Engineer: The target is a glutaredoxin domain-containing protein from Eubacteriales: MGDYHVTLFVSPWNKTGCDEAKDFLENRGIQYVEKNTQDHGARGELIKKTGGLDTPTLVVNGHTVVGYLPNKWEHLLSEEPLELT

The starting antibody Fv, numbered sequentially along each chain, is: VH: DVQLQESGPSLVKPSQTLSLTCSVTGDTSSSGSWSWIRKFPGNRLEYMGYVTSSGKAYYNPSLKSRISITRDTSKNQYYLDLNSVTTEDTATYYCANLGGQYWGQGTLVTVSA VL: DIVLTQSPATLSVTPGNSVSLSCRASQSVSSNLHWYQQKSHESPRLLIKFATRLMSGIPSRFSGSGSGTDFTLSINSVETEDFGMYFCQQGYTYNRTFGGGTKLEIK

In silico complex, binder last:
């Protein structure tokens, strides 16, 4: 399977940012688990990880990035696994 | 804008290797991923596989023993090699970006004795 | 592998009427389901990305809905340029697959 465990949290209230995030991952062929904060479980998980409900939020091998930050995302997806935060 | 163009032979004999090139021009990201898709007679589409920006390739399991997709980033070219072809490999072959926004015009390859 | 079943195989419609095309996945693909149009002698054209996102330049009479296993492409007030093949495609797994297609033809 892929080299990284990737989860993407999305919501309908930030459609533009979440669309950009999906495009980023799709264009690079990155397989990910999508979690929509309309689902109560996904919402609770995001609050536990980040303290808020901001989307998109990317989780790669336990490292969490809040917001669509393509330079940071590229760096995280291109490096060897780092220590979990 | 991004433009894709397939090139290669239009006729290949059974048992030979089908080799196609996808040339990409325009404003492209080095982080792009590129795919090969074919359309059989009868309008059936088959996703053959793709190569990611890191150079890793993923293949349709039905083709895995015969297919290779590679890239040359210095030339902005992507290659399809399909070994041991039969007449059932006759199709129109397309290259496209992984997201499906940009497609080549397609090239018909006939496999015939 | 994920099998995408499109129905009907052929759909005959009089221009001006509305239609819905179905795509059903053998297992969940979340929202990673895309719709293409292909007319004779043309390359496929992406209409809808991620189930519901209408691509730039595609007429607003096209819309997509669904998630998981059941997806629908809707065309309100079909125009003569809409006739041709329609395919769904999933990108949820590394083995990406197409549906068998629906032919939209004039009644």
């Amino acid at each position: 399977m892929g080299d990284y465990h990737v989860t993407l949290f999305v919501s309908p209230w930030n459609k533009t940012g979440c669309d950009e995030a999906k495009d980023f991952l799709e264009n690079r062929g990155i397989q990910y688990v999508e979690k929509n904060t309309q689902d109560h479980g996904a919402r609770g998980e995001l609050i536990k990880k980040t303290g808020g409900l901001d989307t998109p939020t990317l989780v790669v091998n336990g490292h969490t990035v809040v917001g669509y930050l393509p330079n940071k995302w590229e760096h995280l997806l291109s490096e060897e696994p780092l220590e979990l935060t | 804008d991004v433009q894709l163009q397939e090139s290669g032979p239009s006729l290949v004999k059974p048992s030979q290797t089908l080799s196609l090139t996808c040339s990409v021009t325009g404003d492209t990201s080095s982080s792009g991923s590129w795919s090969w898709i074919r359309k059989f007679p009868g309008n059936r589409l088959e996703y053959m596989g793709y190569v990611t920006s890191s150079g890793k390739a993923y293949y349709n399991p039905s083709l895995k023993s015969r297919i290779s997709i590679t890239r040359d980033t210095s030339k902005n070219q992507y290659y399809l090699d399909l070994n041991s072809v039969t007449t059932e490999d006759t199709a129109t072959y397309y290259c496209a970006n992984l997201g499906g926004q940009y497609w080549g015009q397609g090239t018909l390859v006939t496999v015939s004795a | 592998d994920i099998v995408l079943t499109q129905s009907p195989a052929t759909l005959s419609v009089t221009p001006g009427n509305s239609v819905s095309l179905s795509c059903r996945a053998s297992q969940s693909v979340s929202s990673n389901l895309h719709w293409y149009q292909q007319k004779s002698h043309e390359s496929p054209r992406l209409l809808i990305k991620f189930a519901t996102r209408l691509m730039s330049g595609i007429p607003s009479r096209f819309s997509g809905s669904g998630s998981g296993t059941d997806f629908t492409l809707s065309i309100n007030s079909v125009e003569t340029e809409d006739f041709g093949m329609y395919f769904c495609q999933q990108g949820y797994t590394y083995n990406r697959t197409f549906g068998g297609g629906t032919k939209l033809e004039i009644k």

Analyst: All structures and binding effects here are computed predictions, not experimental measurements.

Engineer: Would L:Ser31 to Asn, in the light chain's CDR-L1, change binding?

Analyst: Yes, it is predicted to weaken it. The serine hydrogen-bonds to target Glu34, whereas Asn only grazes that residue and target Lys22. The longer amide probably fits less well.

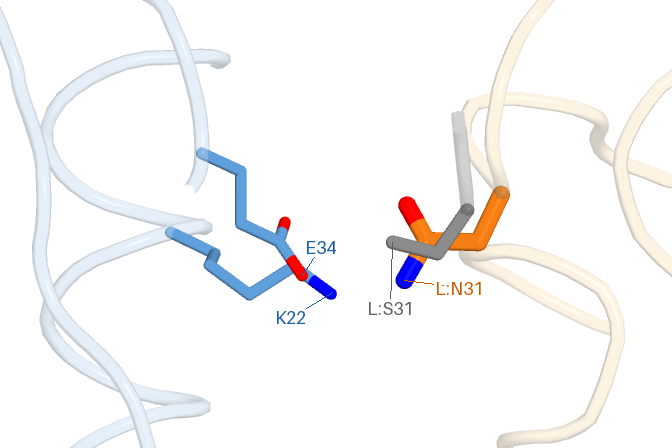
L:Ser31 to Asn near target Lys22 and Glu34, with the old side chain gray, the new one orange and target residues blue. These views use one predicted model apiece and draw its polar contacts as dashes; the text counts only contacts that most of the models share.

Engineer: How's binding affected by L:Ser31 to His?

Analyst: Negatively, by prediction. This variant can't be placed reliably, so its contacts are unknown. Both results suggest that a small hydroxyl suits target Glu34, and L:Ser31 stays.

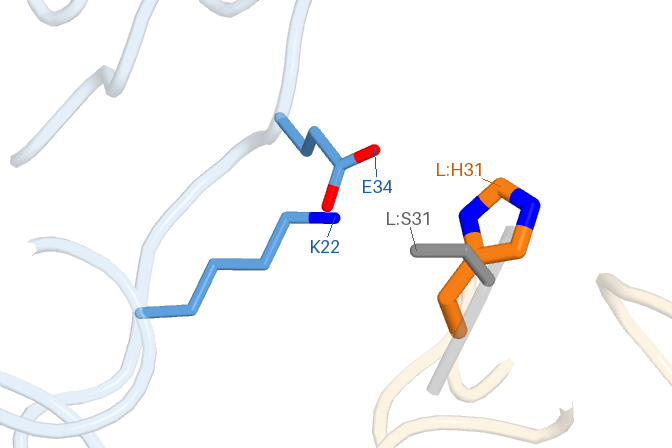
L:Ser31 to His near target Lys22 and Glu34.

Engineer: Tell me whether L:Ser30 to Tyr with L:Phe50 to Gln gains or loses affinity.

Analyst: It loses predicted affinity. Tyr packs against target Glu34, which serine only brushes. In CDR-L2, Gln keeps Phe's packing against target Lys22 and hydrogen-bonds to target Glu26. L:Lys49 gains a salt bridge to target Asp23, but the heavy chain's H:Ser33 loses its backbone-to-backbone hydrogen bond with target Asn27. Losing that bond or the Phe ring may outweigh the gains.

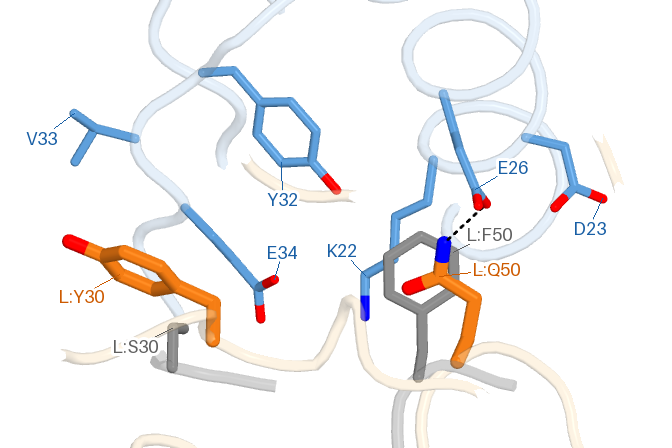
L:Phe50 to Gln and L:Ser30 to Tyr near target Lys22, Glu26 and Glu34.

Engineer: With L:Arg53 to Lys, would you call the binder stronger or weaker?

Analyst: Much weaker, as modelled. This CDR-L2 arginine forms salt bridges with Asp19 and Asp23 on a target helix, despite the like charge of target Lys15 nearby. The Lys variant has no dependable pose, suggesting that charge alone can't replace arginine's reach and branched tip.

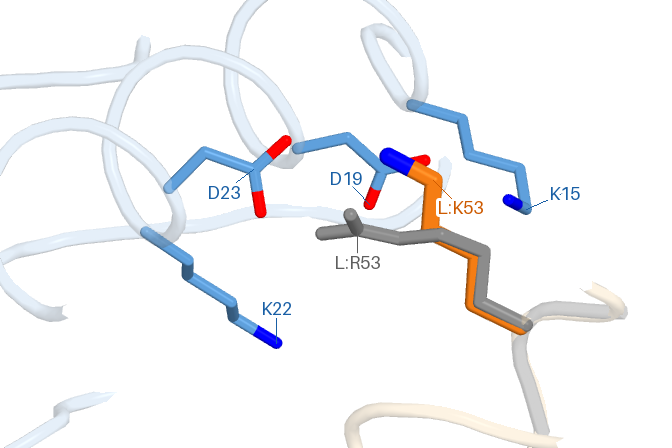
L:Arg53 to Lys, overlaid on the earlier pose, near target Lys15, Asp19 and Asp23.

Engineer: Would H:Leu98 to Asn with L:Phe50 to Val hurt the binder's grip?

Analyst: Yes, predicted binding drops sharply. H:Leu98, in CDR-H3, only skims target Glu26 and Gly29, while L:Phe50 rests against target Lys22. No reliable pose emerges, and this pair alone can't apportion the loss.

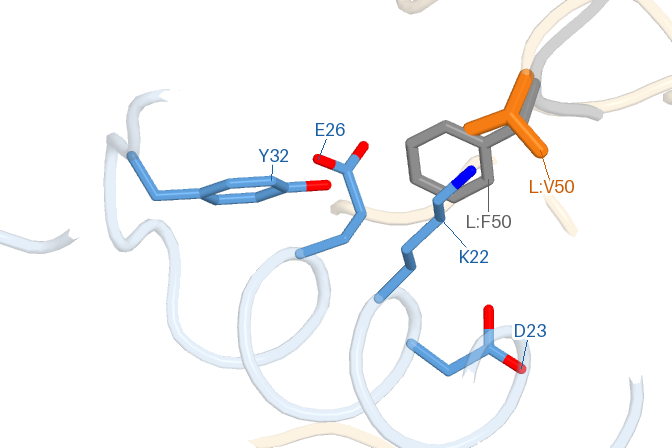
L:Phe50 to Val, overlaid on the earlier pose, near target Lys22 and Glu26.

Engineer: Would H:Leu98 to Asp with L:Phe50 to Tyr bind any differently from the current lead?

Analyst: Yes, far more weakly in the prediction, with an uncertain pose. Asp might repel target Glu26, or Tyr's hydroxyl might crowd the interface, but neither mutation is isolated.

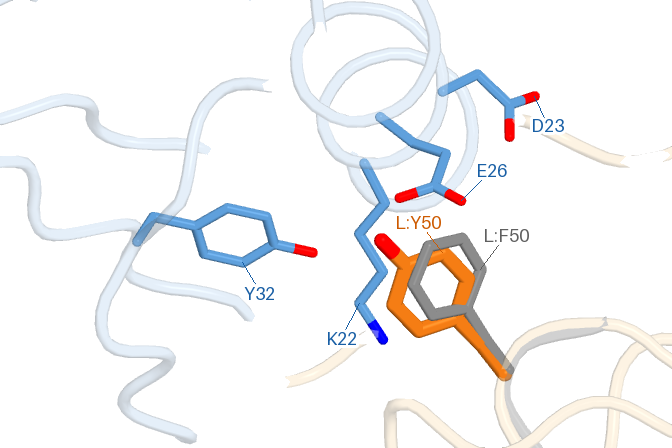
L:Phe50 to Tyr, overlaid on the earlier pose, near target Lys22 and Glu26.

Engineer: How's binding affected by L:Phe50 to Val alone?

Analyst: Very negatively, as computed, so this mutation is damaging even with H:Leu98 intact. The pose is unresolved, but short, branched Val probably can't cover target Lys22's hydrocarbon stem as a flat ring does. The starting design remains the current lead.

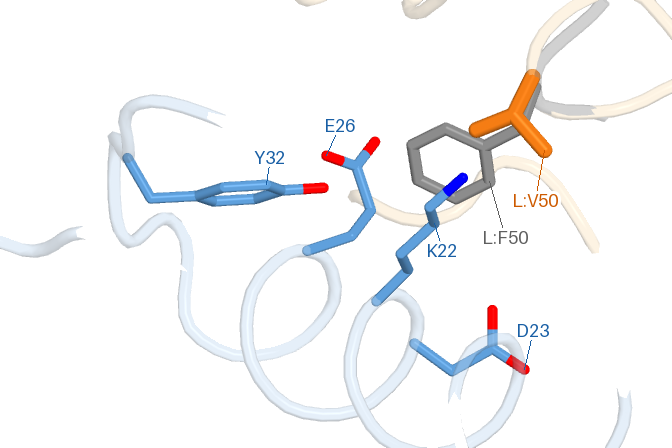
L:Phe50 to Val, overlaid on the earlier pose, near target Lys22, Asp23, Glu26 and Tyr32.

Engineer: Does H:Tyr58 to His with L:Tyr94 to Ser gain or lose affinity?

Analyst: It gains predicted affinity, and both mutations enter the current lead. Neither residue at H:58, in CDR-H2, contacts the target steadily. In CDR-L3, Ser only grazes target Gln31, where Tyr packs. These contacts don't explain the gain.

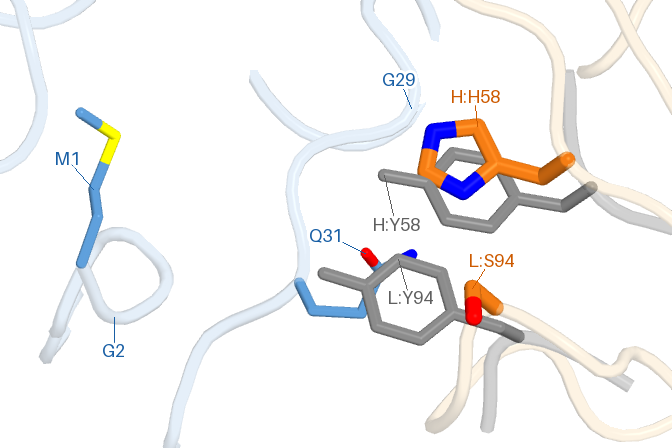
L:Tyr94 to Ser and H:Tyr58 to His, with target Met1, Gly29 and Gln31.

Engineer: Would L:Arg53 to Tyr make that lead a stronger or weaker binder?

Analyst: Far weaker, by prediction. The variant has no trustworthy pose, and a neutral ring can't form arginine's salt bridges with target Asp19 and Asp23, which likely explains the loss.

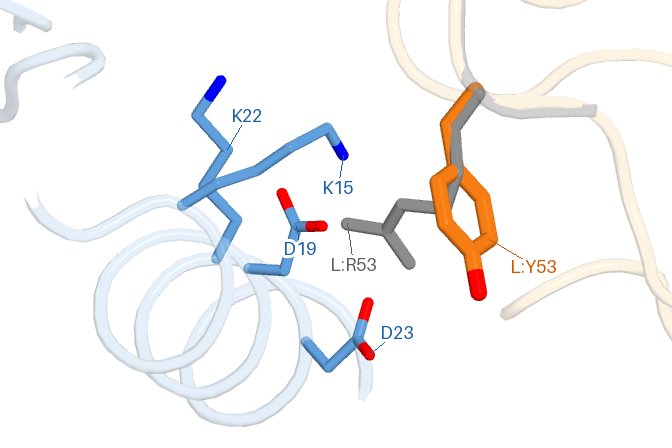
L:Arg53 to Tyr, overlaid on the earlier pose, near target Asp19 and Asp23.

Engineer: Would L:Arg53 to Leu with L:Ser94 to Ile hurt the grip?

Analyst: Yes, modelled binding is much weaker, with no settled pose. Leu removes the charge facing the target's aspartates, while Ile adds bulk where Ser brushes target Gln31. The earlier single mutations implicate the lost arginine, though Ile may contribute.

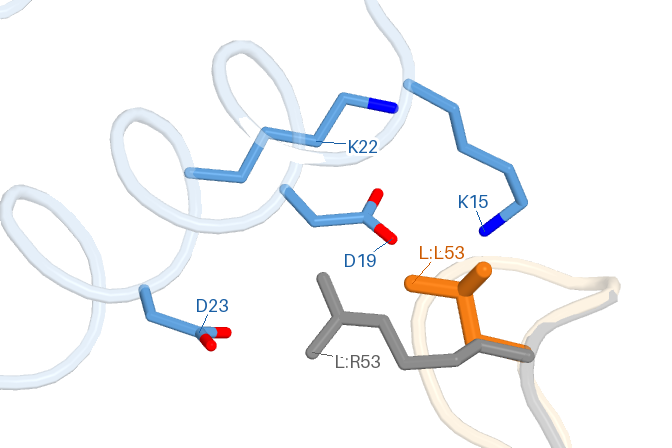
L:Arg53 to Leu, overlaid on the earlier pose, near target Asp19 and Asp23.

Engineer: Would L:Tyr92 to Lys with L:Arg96 to His, both in CDR-L3, change binding?

Analyst: Yes, it is expected to weaken greatly. L:Tyr92 lightly touches target Gln31, Tyr32 and Val33, while L:Arg96 forms a salt bridge with target Glu26. The new contacts are uncertain. Shorter, mostly neutral His probably can't keep that bridge, but Lys could also matter.

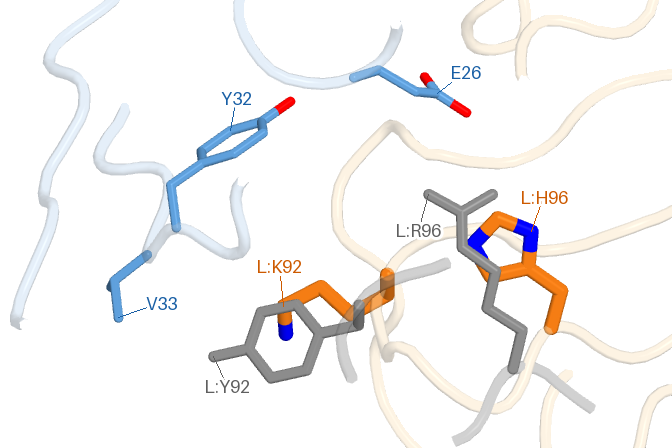
L:Tyr92 to Lys and L:Arg96 to His near target Glu26, Tyr32 and Val33.

Engineer: How's binding affected by L:Tyr92 to Leu?

Analyst: Negatively, in the prediction. The ring's light contacts give way to a hydrogen bond from Leu's backbone to target Gln31. Tyr makes that bond in the starting design too, so Leu may offer little in return for the lost aromatic surface.

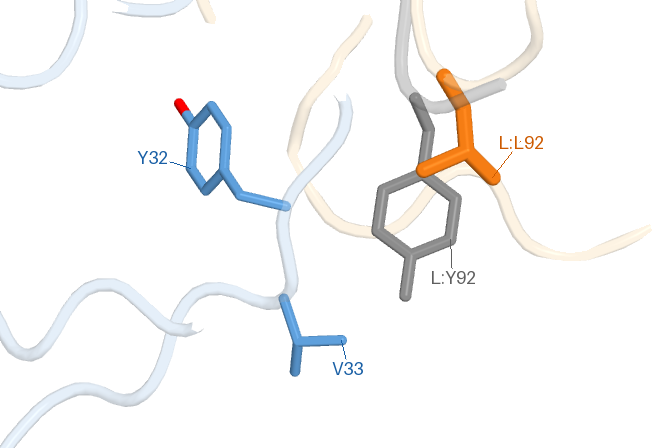
L:Tyr92 to Leu near target Tyr32 and Val33.

Engineer: Tell me whether H:Tyr50 to Phe with L:Tyr92 to Leu gains or loses affinity.

Analyst: It loses computed affinity, so the current lead stands. H:Tyr50, in CDR-H2, hydrogen-bonds to target Gln31, while Phe lacks the hydroxyl and only skims target Gly29. Leu brushes target Gln31 and Tyr32. Since Leu is unfavorable alone, the hydroxyl's worth is unclear.

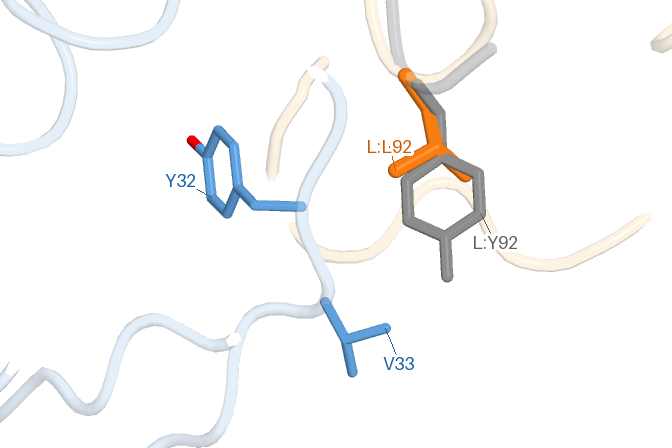
L:Tyr92 to Leu in the paired variant, near target Tyr32 and Val33.

Engineer: With H:Gly32 to Leu and L:Ser30 to Asn, is the binder stronger or weaker?

Analyst: Stronger, as predicted, and both carry forward. In CDR-H1, glycine makes no steady contact, while Leu packs against target Arg28. Asn turns serine's glancing contact with target Glu34 into packing and a hydrogen bond to its backbone. Either mutation or both could supply the gain.

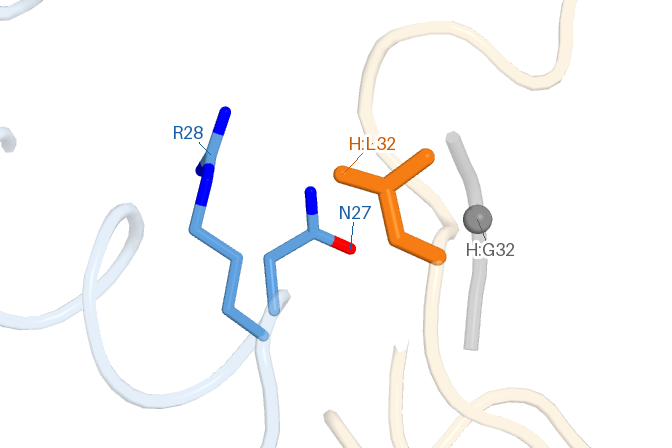
H:Gly32 to Leu near target Asn27 and Arg28.

Engineer: Would L:Tyr92 to Phe hurt the grip?

Analyst: No, it is predicted to improve it, and Phe joins the current lead. Tyr here grazes target Gln31, and Phe also brushes target Tyr32. Meanwhile, target Gly29 loses a hydrogen bond from H:Ser33 and packing from H:Thr52, so the contacts don't readily explain the gain. Given Leu's result, the position seems to favor a ring without the hydroxyl.

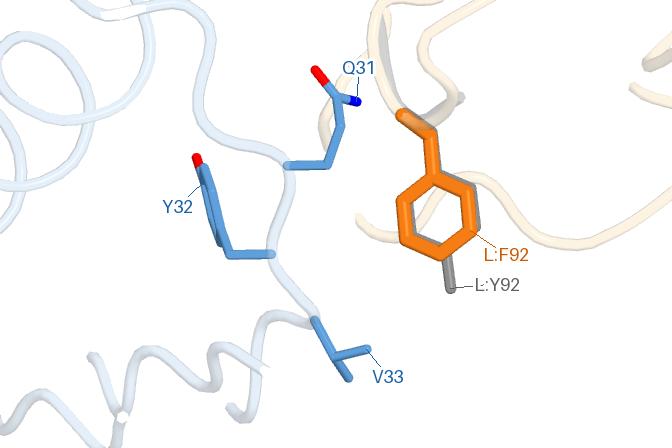
L:Tyr92 to Phe near target Gln31, Tyr32 and Val33.

Engineer: Would L:Arg96 to Tyr bind any differently from the current lead?

Analyst: Yes, far more weakly by prediction, so Arg stays. Its salt bridge with target Glu26 becomes a hydrogen bond, and the pose shifts. H:Ser30 and L:Asn30 lose hydrogen bonds to target Asn27 and Glu34 respectively, and H:Leu32 leaves target Arg28. H:Ser31 packs there instead and the target Gly29 contacts return, apparently without compensating.

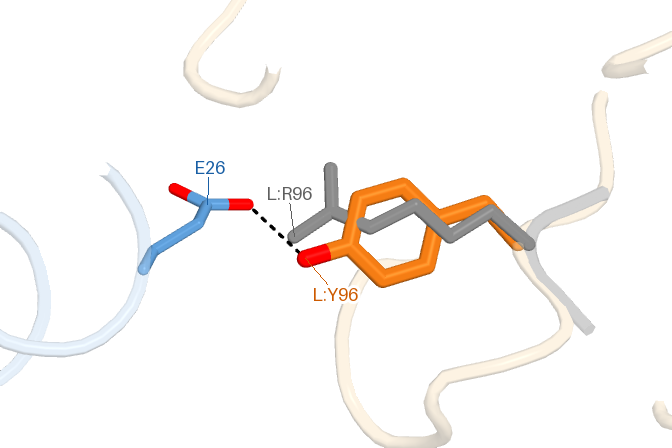
L:Arg96 to Tyr near target Glu26, with the old binder overlaid on the new pose.

Engineer: Which design is best overall?

Analyst: The one with H:Leu32, H:His58, L:Asn30, L:Phe92 and L:Ser94, which has a confidently modelled interface and is predicted to bind far better than the start: VH: DVQLQESGPSLVKPSQTLSLTCSVTGDTSSSLSWSWIRKFPGNRLEYMGYVTSSGKAHYNPSLKSRISITRDTSKNQYYLDLNSVTTEDTATYYCANLGGQYWGQGTLVTVSA VL: DIVLTQSPATLSVTPGNSVSLSCRASQSVNSNLHWYQQKSHESPRLLIKFATRLMSGIPSRFSGSGSGTDFTLSINSVETEDFGMYFCQQGFTSNRTFGGGTKLEIK

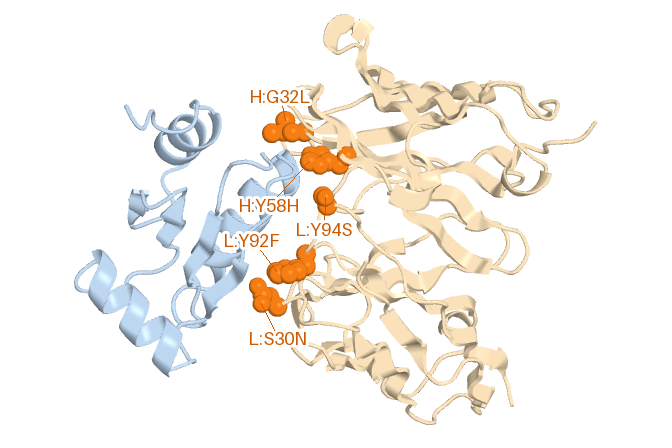
The final complex, with the target pale blue, the binder pale orange and side chains that differ from the start as orange spheres.

Engineer: What does this target want from a binder?

Analyst: The predictions favor arginines facing its acidic helix, L:Arg53 for target Asp19 and Asp23 and L:Arg96 for target Glu26, with L:Phe50's ring against target Lys22 and Glu26. Around target Glu34 they favor compact polar residues, L:Ser31 and L:Asn30. On the heavy side, H:Ser30 and H:Ser33 hydrogen-bond to target Asn27, H:Tyr50 bonds to target Gln31, and hydrophobic H:Leu32 packs against target Asn27 and Arg28. The support for H:Leu32 and L:Asn30 comes only as a pair, as does that for H:His58 and L:Ser94.

The predicted gains come at positions with modest or no contact, including L:92, where Phe is favored over Tyr and Leu. The predictions argue against replacing either arginine, even with Lys at L:53, shrinking L:Phe50 or enlarging L:Ser31.